The target was the DNA-binding transcriptional regulator YafY from Hyphomicrobiales.

Target sequence: MGYILRPGFNLPPLMFSIEETEAIVLALAMVDRTGDMELRRAAKKASDKIAASLPEPLSKTLSANALHAWGSIAPAPAGLDLSTVRRAVRDEETLEIIYRDEAGAETRRRVRPIAVIYYSETVNIVAWCELRQAIRNFRSDRVQSCQATGSFFKLEGEKLRQLWMAGWQSNQPAIPYSQP

Starting minibinder sequence: SSKEEKKMLLLAVALALLLKDDNDGDKKLRVKFVKHKGGYAVVVYAVKADDDDKSEPDFPEPNPDDDD

The two are predicted to dock like this:
């Protein structure tokens, strides 16, 4: 059983197997790929603590394996702070984003975020898009800027999540158009 | 593969641990590991602080190519 240290909380000494340590290092490397600066900083601190507790030959081997598996450390995506998005999902706050589609066209979108999905290669924001009047997936690497608006969609987040799930659960070829 | 599943499951665990301090007030973030035909994903979304997971249906199959 492994734990992450938290401010004002101390863990007893923990022992990890080699396999457990490798798994922890790989998980922390996945956080680094998210572009989430707060989580990346926390993950770096955790990695440094693990490395400091290992014999140097093993520490160097684990670091090399993490780099080999995930490549070099990539910079955080410009224009997007995923902690702002996660807070907006929690607090049901509307975001304004500049989104550049695959063709390079930029549009300003007001969105009501309801989820963040971490895939192995990308991170997507699921949100009601006011321009499209639909639930859309926004690739985080295509967001040029993102700002909280100070406007809220209180008590609607669960309804929008249910709309998203109902569209998937329905075996119908199209989403109903009778809604405003 | 079991290797990709293990990596993504570990990401879900790491996110759940790292995001626990972001839970404040009436809402909290929940982390869900999702299996889909093209691989695996980790979904972060909001629930009421006292809500449990018995009322949650499966999420739609994620599609990273379905963007605007």
């Amino acid at each position: 059983m492994g734990y992450i240290l938290r401010p004002g909380f101390n863990l007893p000494p923990l022992m990890f197997s080699i396999e457990e340590t490798e798994a922890i290092v790989l998980a922390l490397a996945m956080v680094d790929r998210t572009g989430d600066m707060e989580l990346r900083r926390a993950a770096k601190k955790a990695s440094d603590k693990i490395a400091a507790s290992l014999p140097e030959p093993l520490s160097k081997t684990l670091s090399a394996n993490a780099l080999h598996a995930w490549g070099s450390i990539a910079p955080a995506p410009a224009g997007l702070d995923l902690s702002t998005v996660r807070r907006a999902v929690r607090d049901e706050e509307t975001l304004e984003i500049i989104y550049r589609d695959e063709a390079g066209a930029e549009t300003r979108r007001r969105v009501r975020p309801i989820a963040v999905i971490y895939y192995s290669e990308t991170v997507n924001i699921v949100a009601w898009c006011e321009l499209r009047q639909a639930i859309r997936n926004f690739r985080s690497d295509r967001v040029q800027s993102c700002q909280a608006t100070g406007s809220f969609f209180k008590l609607e987040g669960e309804k929008l999540r249910q709309l998203w799930m109902a569209g998937w659960q329905s075996n119908q070829p199209a989403i109903p158009y009778s809604q405003p | 593969s079991s290797k990709e599943e293990k990596k993504m499951l570990l990401l879900a665990v790491a996110l759940a641990l790292l995001l626990k301090d972001d839970n404040d007030g009436d809402k909290k973030l929940r982390v869900k590991f999702v299996k889909h035909k093209g691989g695996y994903a980790v979904v972060v979304y909001a629930v009421k602080a006292d809500d449990d997971d018995k009322s949650e249906p499966d999420f739609p199959e994620p599609n990273p190519d379905d963007d605007d």

All structures and effects on binding described here were predicted by computation, and none was measured.

The first step applied p.Glu61Arg/p.Asp66Glu to the starting design, which served as the initial baseline. Both residues lay in the binder's C-terminal tail, where Glu61 grazed target Trp168 and Asp66 grazed target Asn137. The variant ranked about the same and was not kept. Glu66 packed against and hydrogen-bonded to target Asn137, while Arg61 only brushed target Tyr119 and Trp168. A hydrogen bond on a presumably mobile tail may have offered little over contact with water.

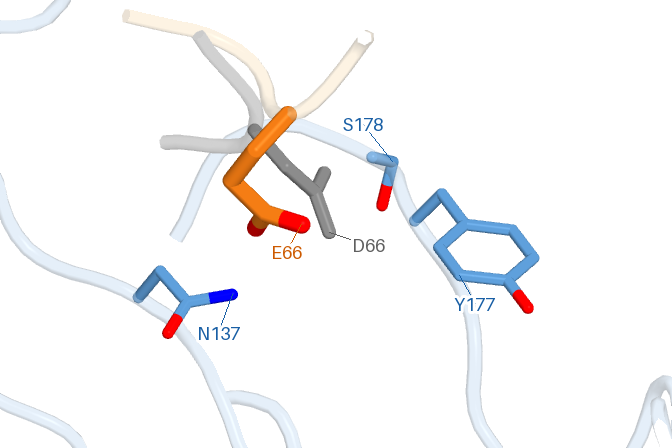
Binder p.Asp66Glu, with the old side chain in gray, the new one in orange, and target Asn137, Tyr177 and Ser178 in blue. In every panel, a dashed line is a polar contact in that particular model; the text follows the consensus of the predictions, so the two can differ.

Step 2 introduced p.Lys27Arg/p.Pro57Glu. Lys27, on the binder's first strand, had rested against target Arg90 and formed a salt bridge with target Glu92; Pro57, in the tail, had touched target Met165. The pair was predicted to improve binding and became the baseline. Arg27 retained the lysine's contacts, also packed against target Glu92, and hydrogen-bonded to the backbone of target Arg90. Glu57 stayed on target Met165. Arginine's broad guanidinium group can engage a carboxylate and a backbone carbonyl together, a plausible source of the gain, although neither edit was tested alone.

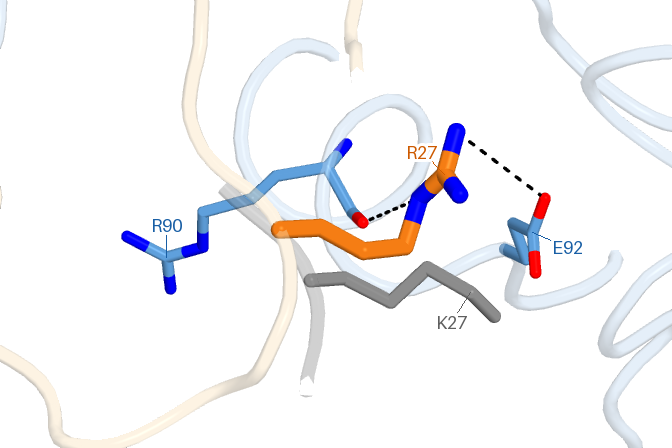
Binder p.Lys27Arg beside target Arg90 and Glu92.

In step 3, p.Asp53Ile/p.Pro60Tyr changed a loop aspartate with no persistent target contact and a tail proline that lay on target Trp164 and Met165. The modelled interaction was essentially unchanged, and the baseline stood. Ile53 found no partner, and Tyr60 settled against target Trp168, apparently exchanging one hydrophobic contact for another of similar value.

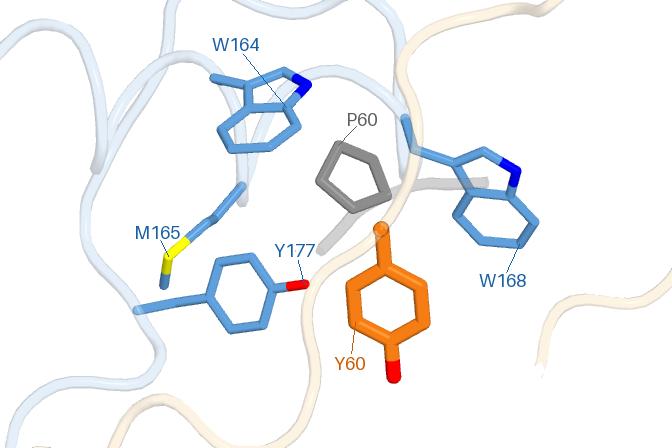
Binder p.Pro60Tyr with target Trp164, Met165, Trp168 and Tyr177.

Step 4 tested p.Glu57Trp/p.Asp68Leu. Glu57 had touched target Met165, while the binder's terminal Asp68 had formed salt bridges with target Arg109, Arg132 and Arg136. The ranking hardly moved, and neither edit was retained. Trp57 covered target Trp164 as well as Met165, whereas Leu68 made only glancing contacts. Added packing may have offset the lost charge pairs, or both may have mattered little.

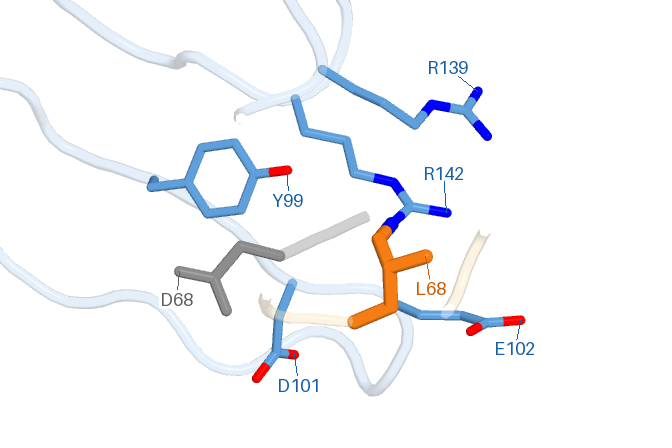
Binder p.Asp68Leu near target Glu102, Arg139 and Arg142, with the old binder superposed on the new pose.

Step 5 combined p.Pro60Phe/p.Asp68Asn, replacing the proline on target Trp164 and Met165 and the aspartate paired with the target's arginine cluster. No appreciable change in binding was predicted, so the baseline remained. Phe60 took over the proline's partners, and Asn68 had no lasting contact. Removing the terminal salt bridges had again carried no evident cost, suggesting that they contributed little.

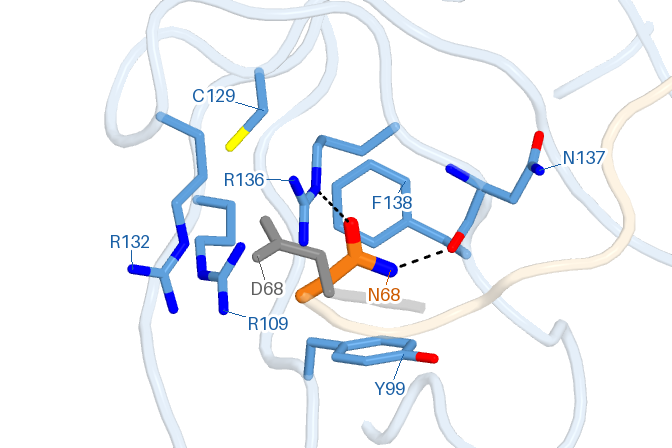
Binder p.Asp68Asn with target Arg109, Arg132, Arg136 and Phe138.

The edits in step 6 were p.Glu4Lys/p.Phe33Ile. Glu4, on the binder's helix, had hydrogen-bonded to target Ser120. Phe33, on the first strand, had met target Tyr3 through both packing and backbone hydrogen bonding. This design ranked worse and was discarded. Lys4 formed a salt bridge with target Glu121, but Ile33 no longer held the target. Loss of the aromatic packing and its accompanying backbone pairing could explain the decline, though an effect of the charge reversal could not be excluded.

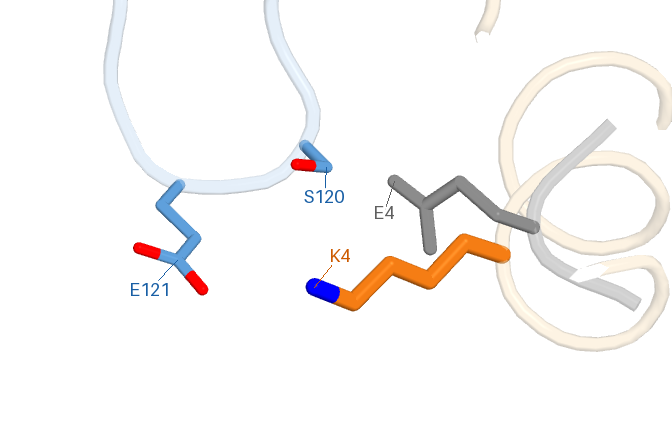
Binder p.Glu4Lys next to target Ser120 and Glu121.

Step 7 made p.Lys28His/p.Val42Asn. Lys28, on the first strand, had no regular partner on the target, and Val42, on the second, paired its backbone with that of target Tyr118. The variant ranked level with the baseline and was set aside. His28 remained unengaged, and Asn42 preserved the pairing. Because that bond used main-chain atoms, it probably depended little on the side chain.

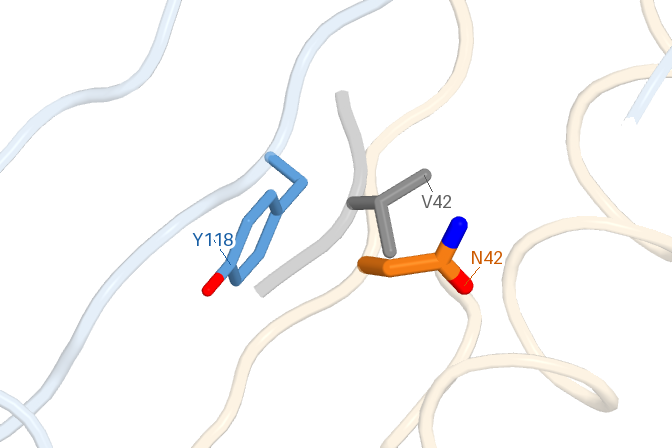
Binder p.Val42Asn alongside target Tyr118.

In step 8, p.Asn23Asp/p.Leu29Tyr altered a loop residue that skimmed target Arg90 and Asp91 and a first-strand leucine that leaned on target Arg90. The modelled interaction got stronger, and both edits were carried into the baseline. Asp23 made no sustained contact. Tyr29 packed against target Arg86 and Arg90 and hydrogen-bonded to the backbone of target Arg86 and Arg87. It was the likelier contributor, since its ring could lie along the arginine side chains while its hydroxyl reached the target's helical backbone, but the edits were not separated.

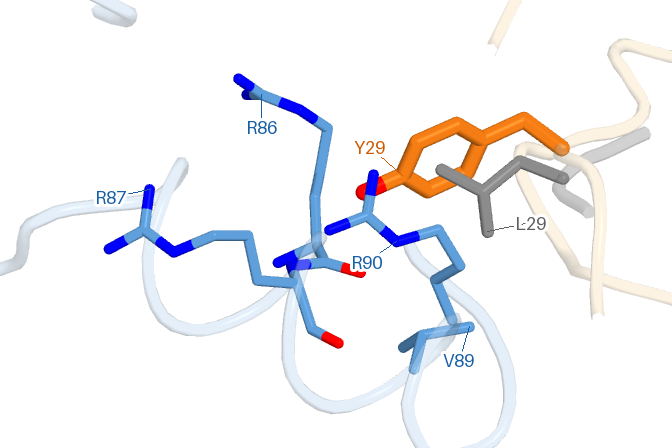
Binder p.Leu29Tyr with target Arg86, Arg87, Val89 and Arg90.

Step 9 examined p.His36Ala/p.Asp67Asn. His36, in the loop between the binder's strands, had touched target Tyr119, and Asp67 in the tail had hydrogen-bonded to target Tyr99. Predicted binding stayed much as it was, and the edits were dropped. Ala36 still reached target Tyr119, so the imidazole seemed dispensable. Asn67 lay against target Asn137 and Arg139 and hydrogen-bonded to target Arg142, suggesting that the tail had alternative polar partners of comparable worth.

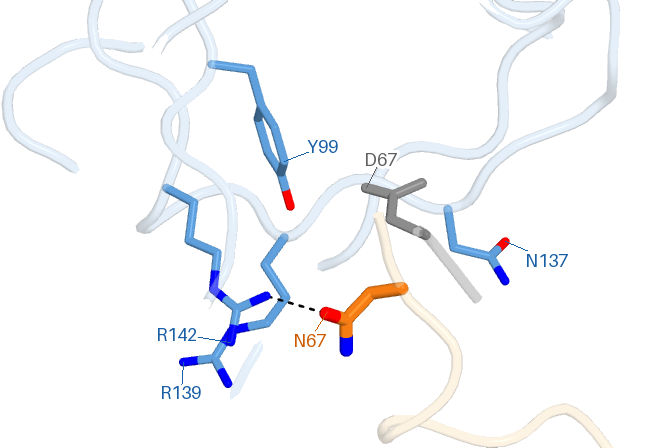
Binder p.Asp67Asn with target Tyr99, Asn137, Arg139 and Arg142, the old binder overlaid on the new pose.

Step 10 brought in p.Lys3Leu/p.Pro62Leu. Lys3 on the helix had been free of stable target contacts, whereas Pro62 in the tail had sat on target Ile117 and Tyr119. The design ranked neither better nor worse, leaving the baseline in place. Leu3 also stayed free. Leu62 kept the proline's contacts and extended to target Trp168, but binder Glu61 lost its hold on that tryptophan, so the packing was perhaps merely redistributed.

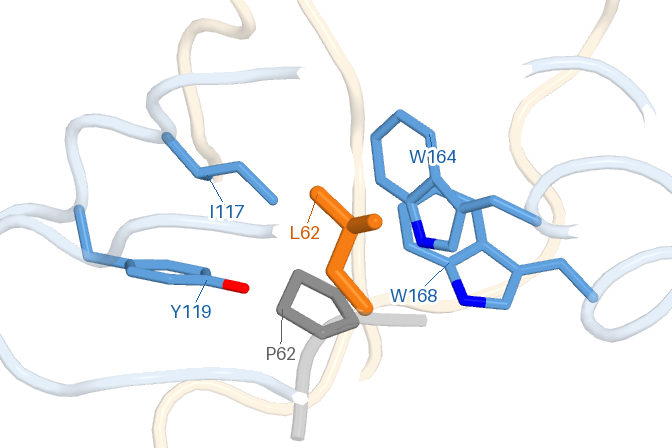
Binder p.Pro62Leu among target Ile117, Tyr119, Trp164 and Trp168.

For step 11 the edits were p.Tyr45Asn/p.Asp67Leu. Tyr45, on the second strand, had lain against target Arg161, and Asp67 had bonded to target Tyr99. Together they were predicted to impair binding and were rejected. The binder shifted, with Asn45 touching target Ala115, and Leu67 contacting target Asn137 and Arg139 and making a backbone hydrogen bond to target Arg136. Since Asp67 had been replaced without penalty in step 9, loss of the aromatic ring against arginine was the more probable cause, although leucine at position 67 was not tested separately.

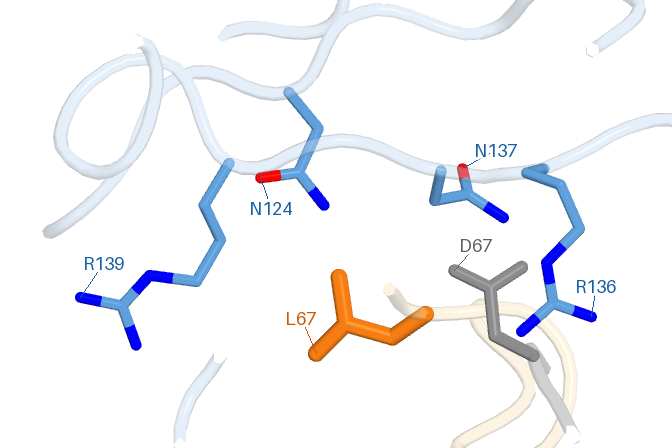
Binder p.Asp67Leu near target Arg136, Asn137 and Arg139, with the old binder superposed on the new pose.

Step 12 placed p.Lys3Leu/p.Lys7Ile in the helix, where Lys3 had lacked a partner and Lys7 had touched target Met30. The modelled interaction was about as strong as before, and the baseline was retained. Ile7 remained on target Met30 as the binder repositioned. Binder Leu15 gained target Leu39, while binder Ala14 and Leu18 lost target Ala27 and Leu28, respectively. The helix appeared to have rearranged its hydrophobic contacts without net benefit.

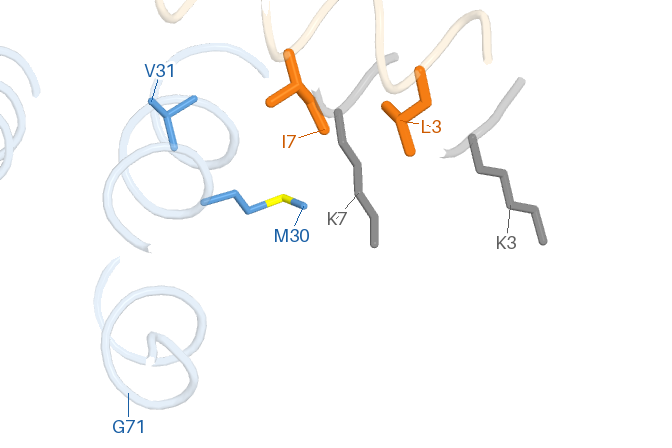
Binder p.Lys3Leu/p.Lys7Ile with target Met30, Val31 and Gly71.

In step 13, p.Lys48Pro/p.Asp67Asn replaced a second-strand lysine without consistent target contact and the aspartate bonded to target Tyr99. The result was a near tie, and neither edit went forward. Pro48 touched target Glu158, and Asn67 hydrogen-bonded to target Asn137 and, through its backbone, to target Arg136. These new contacts were probably too peripheral to matter.

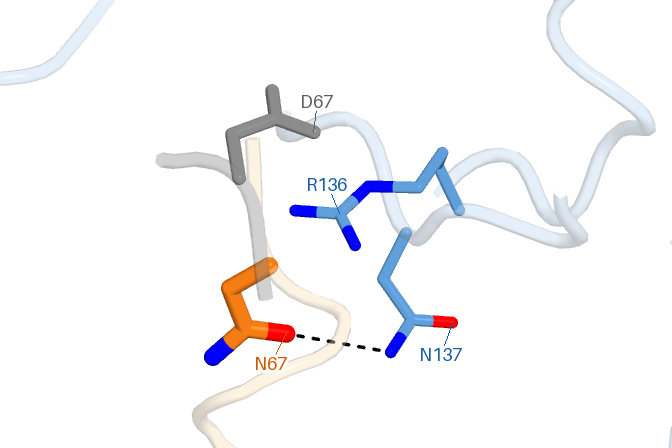
Binder p.Asp67Asn beside target Arg136 and Asn137, the old binder overlaid on the new pose.

Step 14 tested p.Tyr29Arg/p.His36Glu. Tyr29 had engaged target Arg86, Arg87 and Arg90, and His36 had rested on target Tyr119. The variant ranked far worse and was discarded. Arg29 made no durable contact, and Glu36 lay against target Trp168 in a displaced pose, in which binder Glu4, Lys7 and Met8 lost target Ser120, Met30 and Tyr119, respectively. Position 36 had tolerated alanine, which pointed to position 29, where a positive charge had replaced a well-fitted ring beside target arginines. Glu36 might also have contributed.

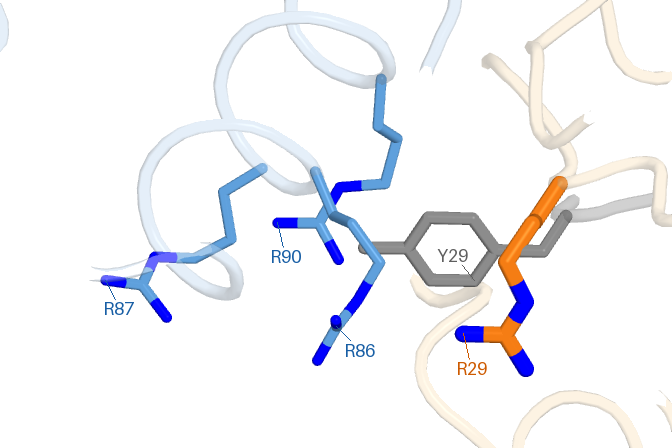
Binder p.Tyr29Arg with target Arg86, Arg87 and Arg90.

Step 15 enlarged two hydrophobic residues through p.Leu10Phe/p.Val44Leu. Leu10 on the helix had contacted target Ala27; Val44 on the second strand had paired with the backbone of target Val116 and packed against target Tyr118. Binding was predicted to be little affected, and the baseline held. Phe10 added target Trp70, while Leu44 kept the backbone pairing and moved its packing to target Arg86 and Val116. Both sites seemed to accommodate extra nonpolar bulk without rewarding it.

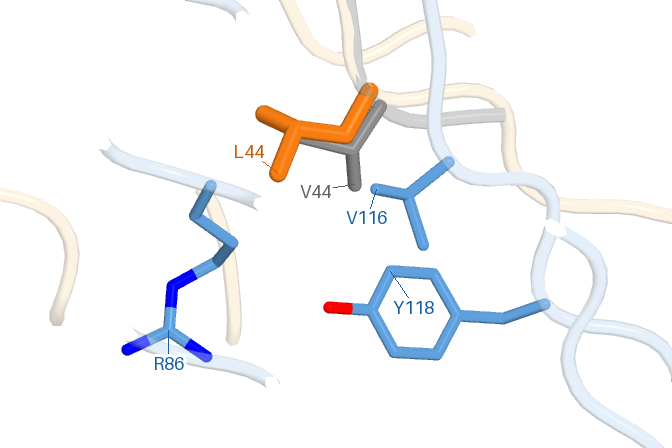
Binder p.Val44Leu among target Arg86, Val116 and Tyr118.

Step 16 applied p.Tyr29Gln/p.Val44Thr, changing the tyrosine on target Arg86, Arg87 and Arg90 and the valine beside target Val116 and Tyr118. The modelled interaction became much weaker, and the edits were not kept. Gln29 only grazed target Arg86. Thr44 maintained the backbone pairing but packed against target Val116 in place of Tyr118. The binder moved, and its helix shed contacts also lost in step 14. A second large decline on removing Tyr29 supported an anchoring role for that residue, although adding polarity at position 44 may have shared the blame.

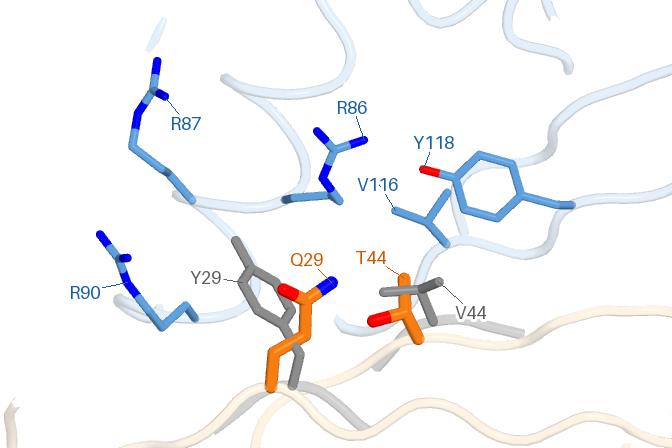
Binder p.Tyr29Gln/p.Val44Thr with target Arg86, Arg87, Arg90, Val116 and Tyr118.

In step 17, p.Glu4Ser/p.Pro62Lys replaced the helix glutamate bonded to target Ser120 and the tail proline on target Ile117 and Tyr119. The ranking was practically unaltered, and the baseline stayed. Ser4 had no stable partner, Lys62 lay against target Trp168, and binder Val31 gained backbone pairing with target Leu5. The Glu4 hydrogen bond thus appeared expendable, making the Phe33 replacement the likelier cause of the decline in step 6.

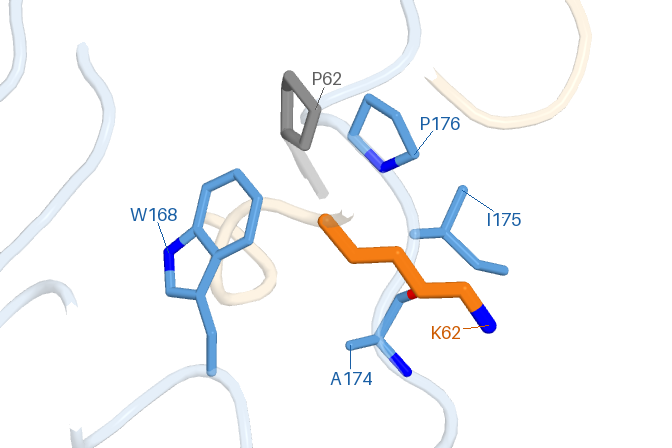
Binder p.Pro62Lys near target Trp168, Ala174, Ile175 and Pro176, with the old binder superposed on the new pose.

Step 18 introduced p.Val42Ala/p.Ala46Met into the second strand. Val42 had paired with the backbone of target Tyr118, and Ala46 had sat against target Val89 and Arg90. The combination was predicted to impair binding severely and was rejected. Ala42 kept its pairing, and Met46 kept the alanine's partners and added a backbone hydrogen bond to target Arg161. However, the pose changed and binder Arg27 ceased to pack against target Glu92. The contacts alone did not explain so large a decline. As position 42 had accepted asparagine, crowding by methionine was a reasonable guess, though alanine's lower strand propensity could also have played a part.

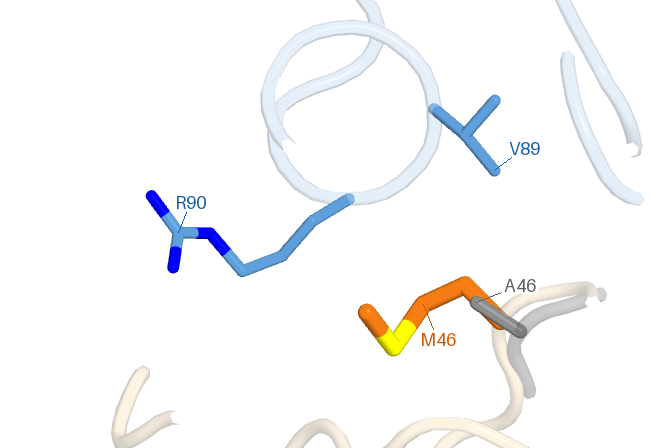
Binder p.Ala46Met beside target Val89 and Arg90.

The best design overall was the baseline established in step 8, which carried p.Asn23Asp/p.Lys27Arg/p.Leu29Tyr/p.Pro57Glu and ranked better than the starting design.

Final sequence: SSKEEKKMLLLAVALALLLKDDDDGDRKYRVKFVKHKGGYAVVVYAVKADDDDKSEEDFPEPNPDDDD

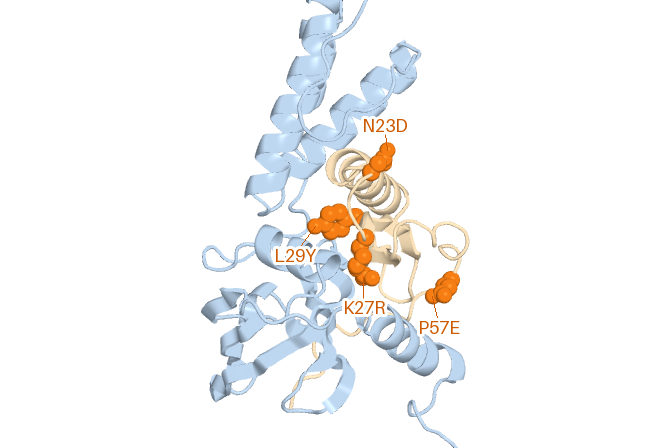
The whole final complex, with the target in pale blue, the binder in pale orange, and side chains that differ from the start as orange spheres.

Taken together, the predictions favored a binder whose second strand paired with the backbone of target Tyr118 and Val116 through positions 42 and 44, and whose helix laid nonpolar residues, including Leu10, Leu11, Ala14 and Leu18, over target Ala27, Leu28, Val31 and Leu39. Both improvements included a first-strand side chain that combined packing with hydrogen bonding to the target backbone between Arg86 and Arg90: arginine at binder position 27, which also paired with target Glu92, and tyrosine at 29. With the caveat that edits always came in pairs, the predictions also favored aromatic residues at binder positions 33 and 45, a nonpolar residue at 44 and a small one at 46. They disfavored designs that exchanged Tyr29 for a flexible polar or positive side chain, removed those other aromatic rings, or added bulk at 46. The binder's tail, which lay across target Trp164, Met165 and Trp168 and ended among target arginines, accepted varied side chains, and new contacts there generally brought no predicted gain in binding.